Q: The target is a bacterial SnoaL-like protein: MAVDLSKLSNPKVKAAITALQNGDLKGWFALFSENVAFYDDGNQVQFNNFFKKAFGHERFISIDAVEDNGLSVYGDFHSDQWGDFKTVFKFQIDKSGKISRLDIGQAYESGV

The starting binder is this nanobody: EVQLVESGGGLVQPGGSLTLSCAASGFTGTFSLMAWYRQAPGKKRELVAGIIIFGSTNYMDSVKGRFTISRDNAKNSVYLQMNSLRAEDTAVYYCAASEGFFTPGDAYWGQGTLVTVSS

Backbone model:
Amino acid sequence: MAVDLSKLSNPKVKAAITALQNGDLKGWFALFSENVAFYDDGNQVQFNNFFKKAFGHERFISIDAVEDNGLSVYGDFHSDQWGDFKTVFKFQIDKSGKISRLDIGQAYESGV
Amino acid sequence: EVQLVESGGGLVQPGGSLTLSCAASGFTGTFSLMAWYRQAPGKKRELVAGIIIFGSTNYMDSVKGRFTISRDNAKNSVYLQMNSLRAEDTAVYYCAASEGFFTPGDAYWGQGTLVTVSS
Repeated sequence: MAVDLSKLSNPKVKAAITALQNGDLKGWFALFSENVAFYDDGNQVQFNNFFKKAFGHERFISIDAVEDNGLSVYGDFHSDQWGDFKTVFKFQIDKSGKISRLDIGQAYESGV
Repeated sequence: EVQLVESGGGLVQPGGSLTLSCAASGFTGTFSLMAWYRQAPGKKRELVAGIIIFGSTNYMDSVKGRFTISRDNAKNSVYLQMNSLRAEDTAVYYCAASEGFFTPGDAYWGQGTLVTVSS
């Protein structure tokens, strides 16, 4: 089932989420800086290893809200291993136009 | 090291109830995710219910309304209250926990506790 991405207003964020939803790992990595900072519930995690394992197994099943000028994406997120939980992806984009930081984590029911 | 130990399994008649408990030792933090899985003979292991640190839950469809997952963060423990048990609920039930949110393949597992629903 295709997820409605129409709320995604930032072009880089939309490209990233589209790559995630389509399982396009190469397209995903191309959007990020080489030294991207990645945090999972506030814990720094190795970006490449996480997403190599996650792709094909984890995805949004809805986009519920977008905040912070298109840089914070809230939705229901599915893991084949753990099921569905409310989740936030927070992006930072550097001056070169690459994503330089991604924070993912549990979300309260904000944006509902 | 980190160990998860399940308890509360046993033999119960259809329509009966059991409470499963799982206690973690050797971990000083609070797990981001905790869950119950089950595996019946000849079947794949399946996620029964999950719970995150702030208390949100998920359930497989066949147990919704019958099973309740809960956790005690201070004790690093997770529970599964199973009501209205059916023969198809017969399985080995496994506790699982993860330090990270949605980290693929990164989980601690218990050894399992057998639940048998039979008249």

A: Every structure and outcome here is computed rather than measured, with each effect drawn from a comparison of predicted interfaces.

Q: The first trial is N58I in the binder's CDR2, numbering each chain sequentially. Is it likely to gain or lose affinity?

A: It is predicted to lose a great deal. Binder N58 hydrogen-bonds to the backbone of target W82 and D84 and rests against target F85, while the variant cannot be placed reliably. Isoleucine's side chain cannot hydrogen-bond, which may explain the loss. The starting sequence remains the working design.

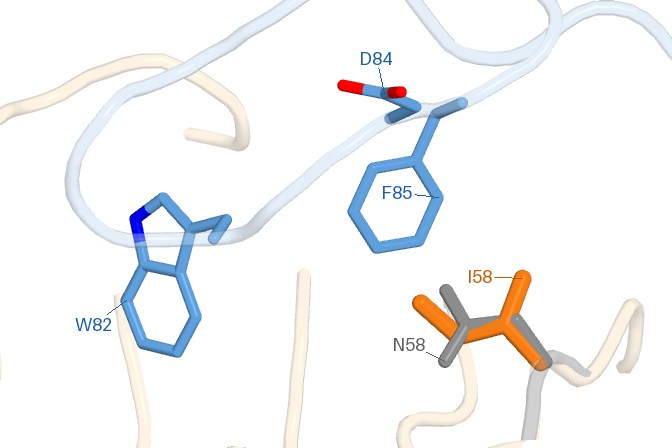
N58I near target W82, D84 and F85, with the old binder laid onto the new pose, the old side chain gray, the new one orange and target residues blue. Only one of the repeated predictions is pictured each time, with dashes for its possible hydrogen bonds; only those that persist from model to model count as bonds in the text.

Q: Does S98K, in CDR3, make a better binder than the working design?

A: No, it is predicted to be far poorer and is dropped. Binder S98 sits against target W82, and with lysine the binding pose becomes uncertain. A long, charged side chain probably fits badly in the space beside that ring.

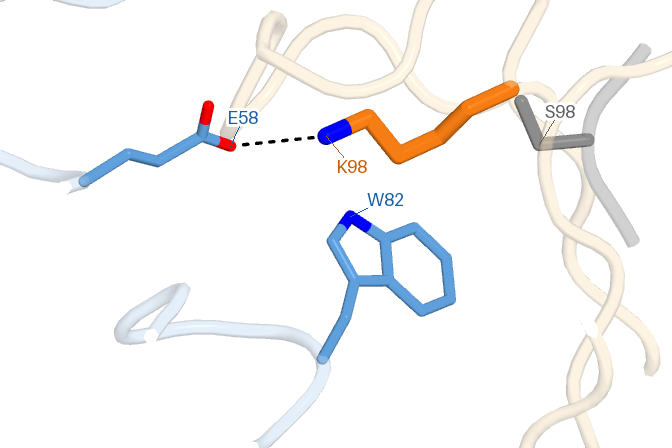
S98K with target E58 and W82.

Q: True or false: I53Q, in CDR2, would boost affinity.

A: True, predicted affinity goes up, and I53Q joins the working design. Both side chains only graze target Q106, so the contacts do not explain the gain. A position with so little packing may be better served by a side chain with a polar group.

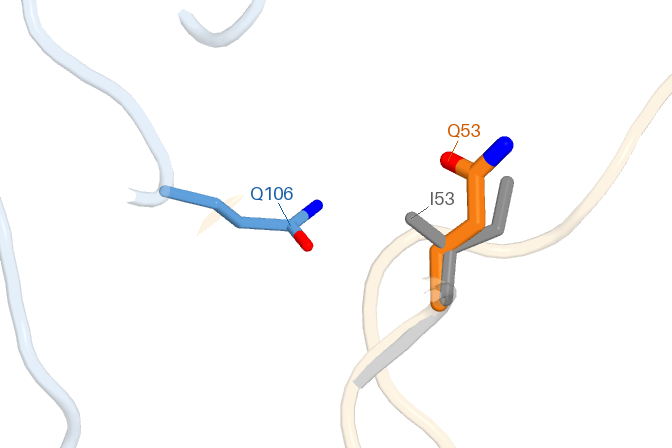
I53Q beside target Q106.

Q: The next trial combines S32L, I52F and F101S, one in each CDR. Is affinity likely to rise or fall?

A: It is expected to fall sharply, so none is kept. In the working design, S32 hydrogen-bonds to target D41, I52 lies against target F85 and Q106, and F101 covers a broad patch that includes those same residues. The variant has no dependable pose. A lost hydroxyl, added bulk or a missing ring could each matter, and this trial cannot separate them.

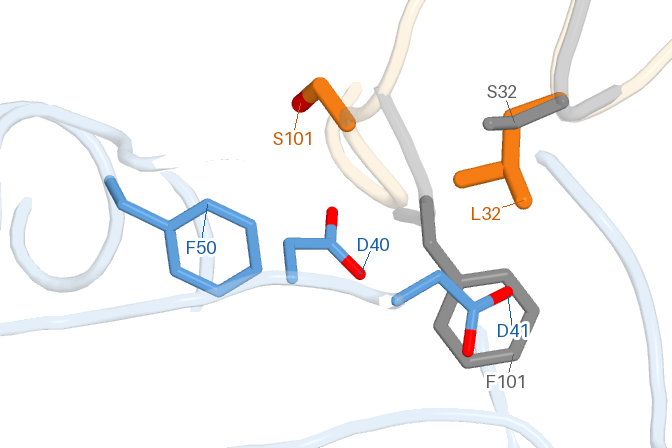
F101S and S32L near target D40, D41 and F50, with the old binder laid onto the new pose.

Q: Is the version with S56D, in CDR2, a better binder?

A: No, the two are predicted to be on par, so the working design is unchanged. Binder S56 brushes target F85, and aspartate makes fuller contact with it. Binder N58 also gains contact with target G83, and binder F102 with target T87. Extra contacts alone do not guarantee a better design.

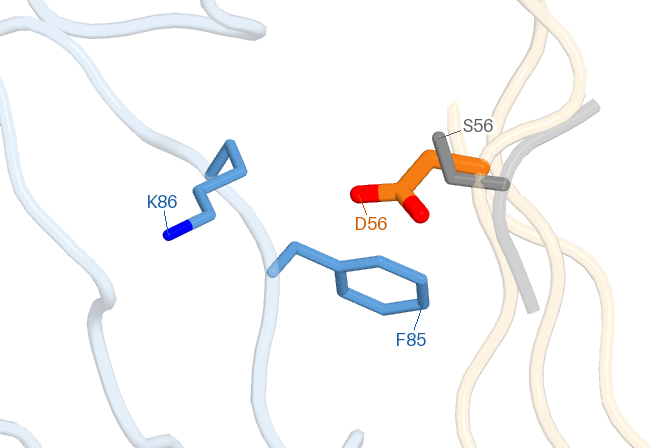
S56D with target F85 and K86.

Q: True or false: A97I, in CDR3, would raise affinity.

A: False; predicted affinity stays level, and the binder keeps A97. Alanine and isoleucine both make only glancing contact with target W82, so the added hydrophobic bulk apparently finds nothing more to grip.

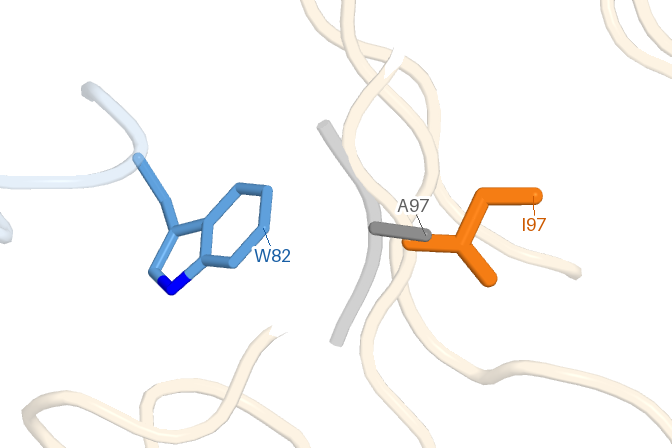
A97I beside target W82.

Q: Is F101N, in CDR3, likely to gain or lose affinity?

A: It is predicted to lose heavily and is set aside. Binder F101 packs against target D41, F85, T87, G105 and Q106, and its backbone hydrogen-bonds to target D40. With asparagine, no trustworthy pose emerges. Asparagine could in principle make the same backbone bond, which suggests that the large hydrophobic ring is what counts.

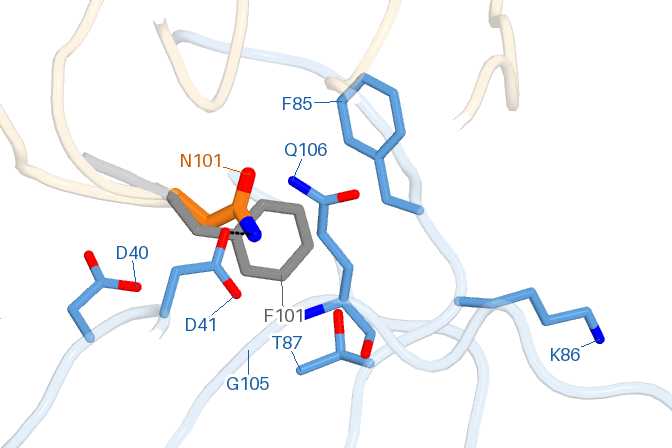
F101N among target D40, D41, F85, T87, G105 and Q106.

Q: Do Q53R, F54G and S56D together in CDR2 make a better binder?

A: Yes, it is predicted to be better, and all three enter the working design. Where binder Q53 skimmed target Q106, R53 forms a salt bridge with target D41. Binder F54 leaned on target Q106 and Y108, whereas G54 hydrogen-bonds to both through its backbone. Binder D56 settles against target F85 and bonds to the backbone of target K86.

Packing also appears between binder S32 and target D41, and between binder F102 and target T87. Glycine may let the loop approach closely enough for these polar contacts, but no single substitution can take the credit, and S56D alone was neutral.

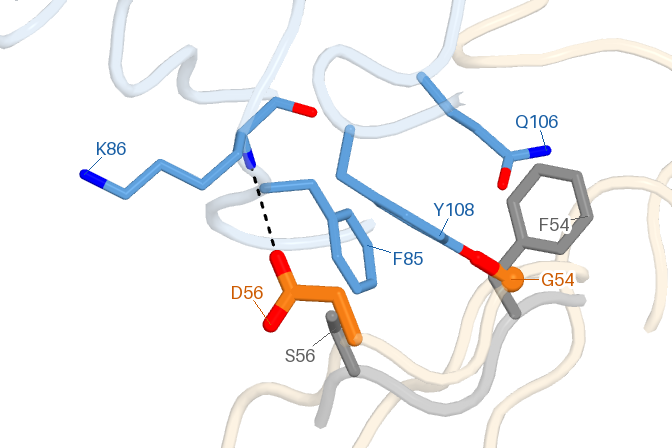
F54G and S56D with target F85, K86, Q106 and Y108.

Q: True or false: G50R, in CDR2, would strengthen binding.

A: False; predicted affinity goes down, so the binder keeps G50. Glycine hardly reaches target F85, while arginine lies against it and bonds to the backbone of target D84. Other contacts appear too, including a salt bridge from binder D106 to target K53.

However, binder G54 loses its bond to target Q106, binder D56 its packing against target F85, and binder N58 its bond to target W82. The long side chain seems to make room for itself at the expense of the rest of CDR2.

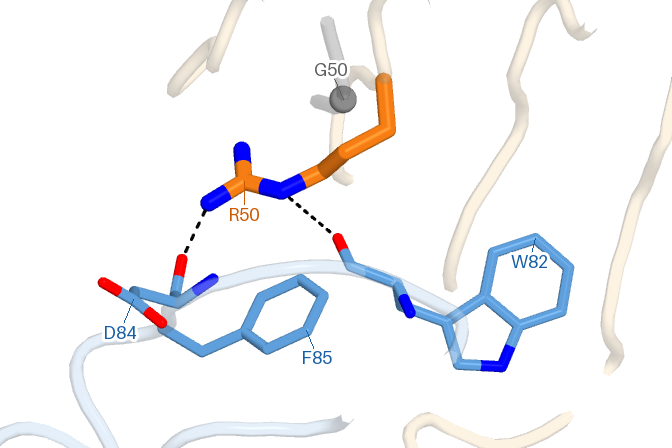
G50R with target W82, D84 and F85.

Q: Which way is affinity likely to move with L33F, in CDR1?

A: It is expected to drop, and leucine stays. Either side chain contacts target W82 and F85, but in the variant binder F101 loses its own contact with target F85. The larger ring may crowd a surface that several binder residues share.

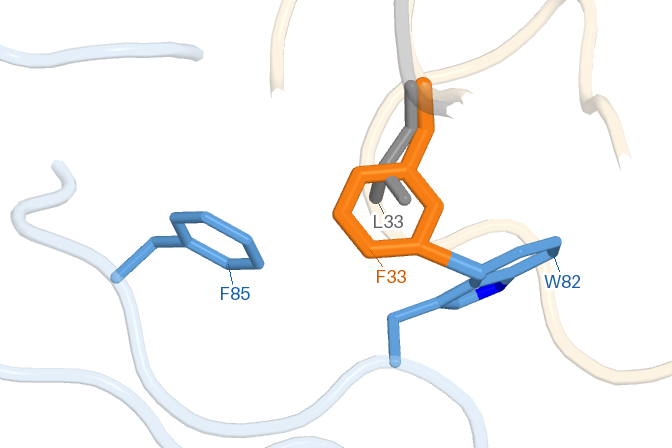
L33F beside target W82 and F85.

Q: Does the version with I52A, in CDR2, bind better than the working design?

A: Yes, it is modelled as the better binder, and I52A is carried forward. Alanine still meets target F85 and Q106, as isoleucine did. The backbone of binder R53 now bonds to target Q106, binder D56 gains packing against target K86, and binder N58 shifts its packing from target F85 to G83. A smaller side chain plausibly lets the loop settle more snugly onto the target's strands.

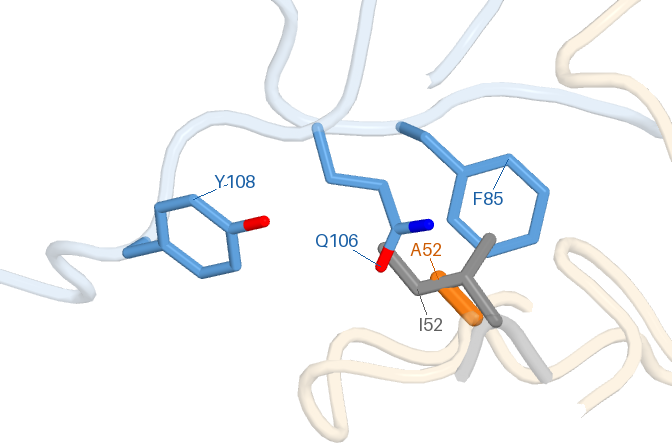
I52A with target F85, Q106 and Y108.

Q: True or false: F102M, in CDR3, would boost affinity.

A: True, computed affinity rises, and the working design takes F102M. Phenylalanine contacts target E58, F77, S79, F85 and T87, while methionine retains only F77, S79 and F85. The contacts alone do not account for the gain, though a flexible, nonaromatic side chain may fit this hydrophobic spot with less strain.

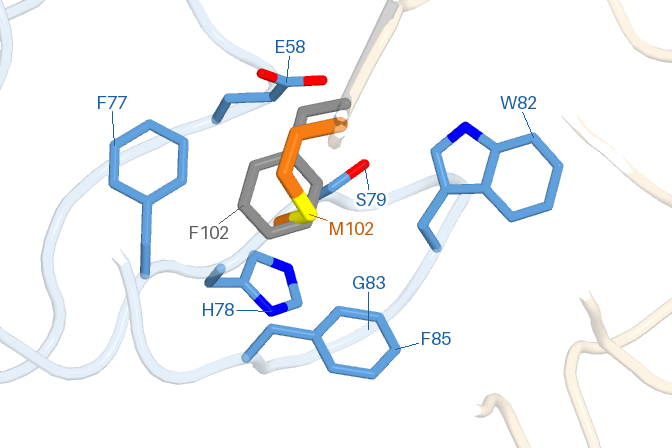
F102M among target E58, F77, S79, W82 and F85.

Q: Is a trial combining S32G in CDR1, T57F in CDR2 and P104G in CDR3 likely to gain or lose affinity?

A: A large loss is predicted, and all three are discarded. Binder S32 gives up its hydrogen bond to target D41. Binder P104 nestles against F50, K53 and A54 on a target helix, whereas glycine only skims target K53 and E58. Binder position 57 stays at the fringe of target D84 and F85 either way.

Binder T103 also trades its bond to target D40 for a backbone bond to target E58. The glycines remove contacts and may loosen their loops, but the blame cannot be assigned to one substitution.

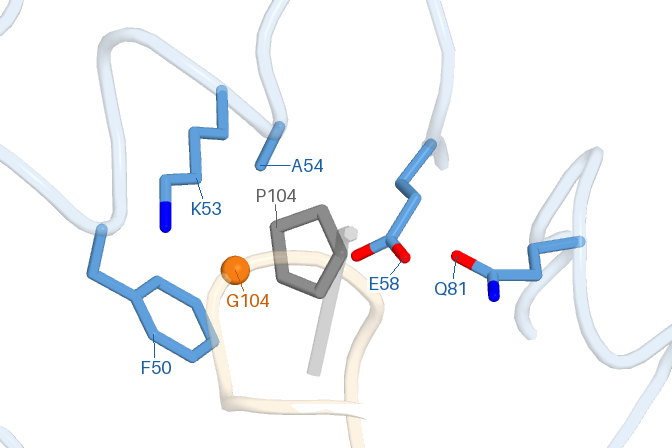
P104G with target F50, K53, A54, E58 and Q81.

Q: Does A96W, in CDR3, give a better binder?

A: No, it is predicted to be much poorer, so alanine stays. Tryptophan contacts target W82 as alanine does, but binder A35 and S98 both lose touch with that residue, and binder N58 shifts from target G83 to F85. The bulky ring probably disrupts the cradle that small binder side chains form around target W82.

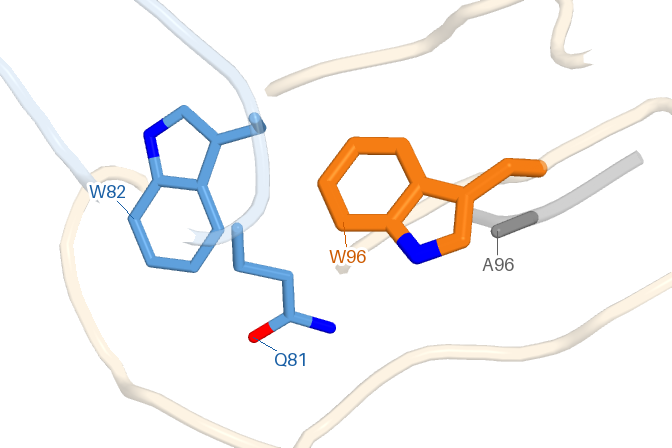
A96W beside target Q81 and W82.

Q: True or false: M102L, in CDR3, would increase affinity.

A: False; modelled affinity holds steady, and methionine is retained. Leucine keeps the contacts with target F77 and F85 and loses the one with target S79. This suggests that either medium-sized hydrophobic side chain serves against those rings.

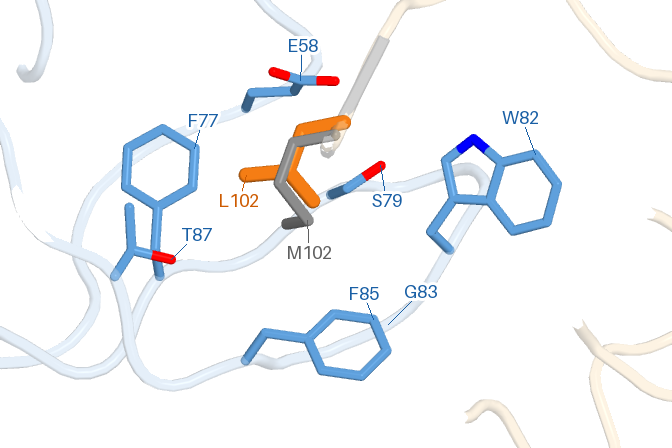
M102L among target F77, S79, W82, F85 and T87.

Q: Is N58T, in CDR2, likely to gain or lose affinity?

A: Likely neither; affinity is predicted to hold, and the binder keeps N58. Threonine preserves the bond to the backbone of target D84, loses the one to target W82, and rests on target F85 instead of G83. Binder S32 also gains packing against target D41. Threonine is branched like isoleucine, which fared badly in the starting design, so its ability to hydrogen-bond may be the difference.

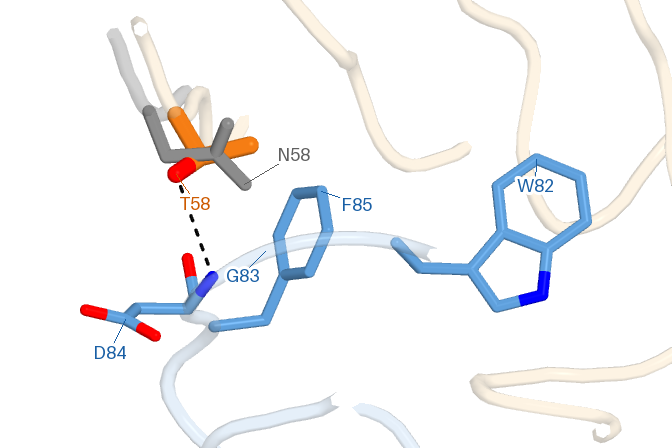
N58T with target W82, G83, D84 and F85.

Q: Is the version with G55L, in CDR2, a better binder?

A: No, they are predicted to bind about equally, and glycine stays. Neither residue makes a consistent contact with the target, which probably explains the tolerance. Binder M102 picks up a contact with target H78, with no evident benefit.

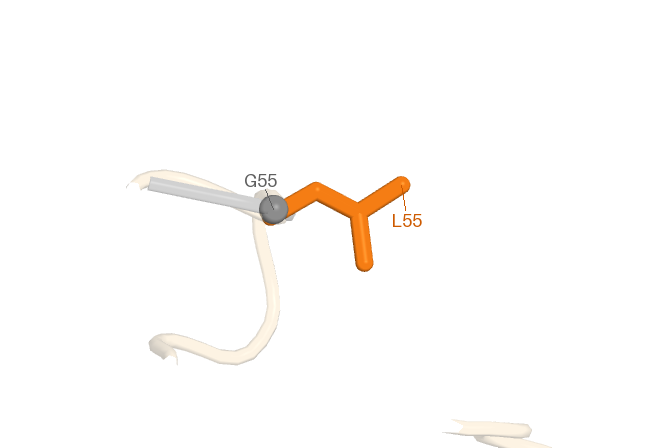
G55L, with no target residue close enough to be drawn.

Q: True or false: R53Y, in CDR2, would boost affinity.

A: False; predicted affinity stays level, and arginine is kept. In the working design, R53 forms salt bridges with target D41 and E109, while tyrosine offers a backbone hydrogen bond to target Q106. The salt bridges therefore seem dispensable, perhaps because charge pairs near water often add little net stability.

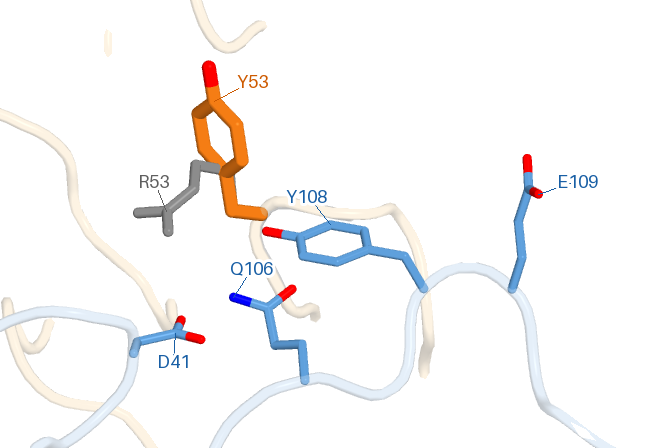
R53Y with target D41, Q106, Y108 and E109.

Q: Which design is best overall?

A: It is the working design carrying I52A, I53R, F54G, S56D and F102M relative to the start. It is predicted to bind far better than the starting nanobody, and its interface is modelled with confidence.

Its sequence is: EVQLVESGGGLVQPGGSLTLSCAASGFTGTFSLMAWYRQAPGKKRELVAGIARGGDTNYMDSVKGRFTISRDNAKNSVYLQMNSLRAEDTAVYYCAASEGFMTPGDAYWGQGTLVTVSS

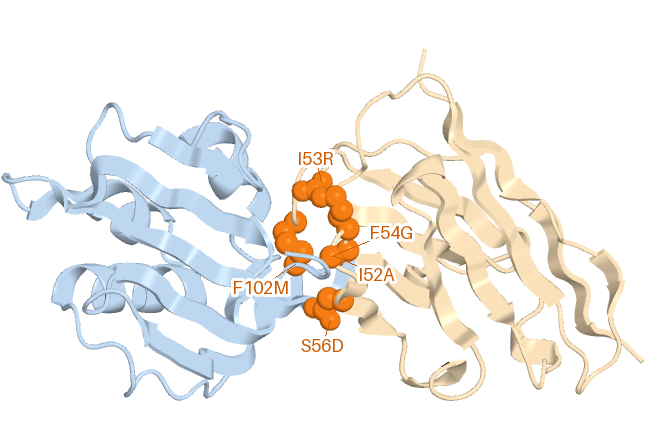
The whole final complex, with the target pale blue, the binder pale orange and the side chains that differ from the start as orange spheres.

Q: What does this target want from a binder?

A: The predictions favor a close, uncrowded fit around target W82 and F85. Binder L33, A35, L47, A96, S98 and A107 surround the tryptophan. Around the phenylalanine, they favor a large hydrophobic ring at binder position 101 and methionine or leucine at 102. Binder P104 covers the target helix, and binder S32 and T103 bond to target D41 and D40 respectively, though their individual contributions are not isolated.

In the binder's CDR2, the predictions favor small residues at 50 and 52, a hydrogen-bonding asparagine or threonine at 58, and R53, G54 and D56 as a set, with tyrosine doing about as well at 53. Binder positions 55 and 97 tolerate more bulk but gain nothing from it.

They argue against bulky side chains at binder positions 50, 96 and 98, phenylalanine at 33, a purely hydrophobic residue at 58, and removing the ring at 101. Here, a substitution is best judged by what happens to its neighbours' contacts as well as its own.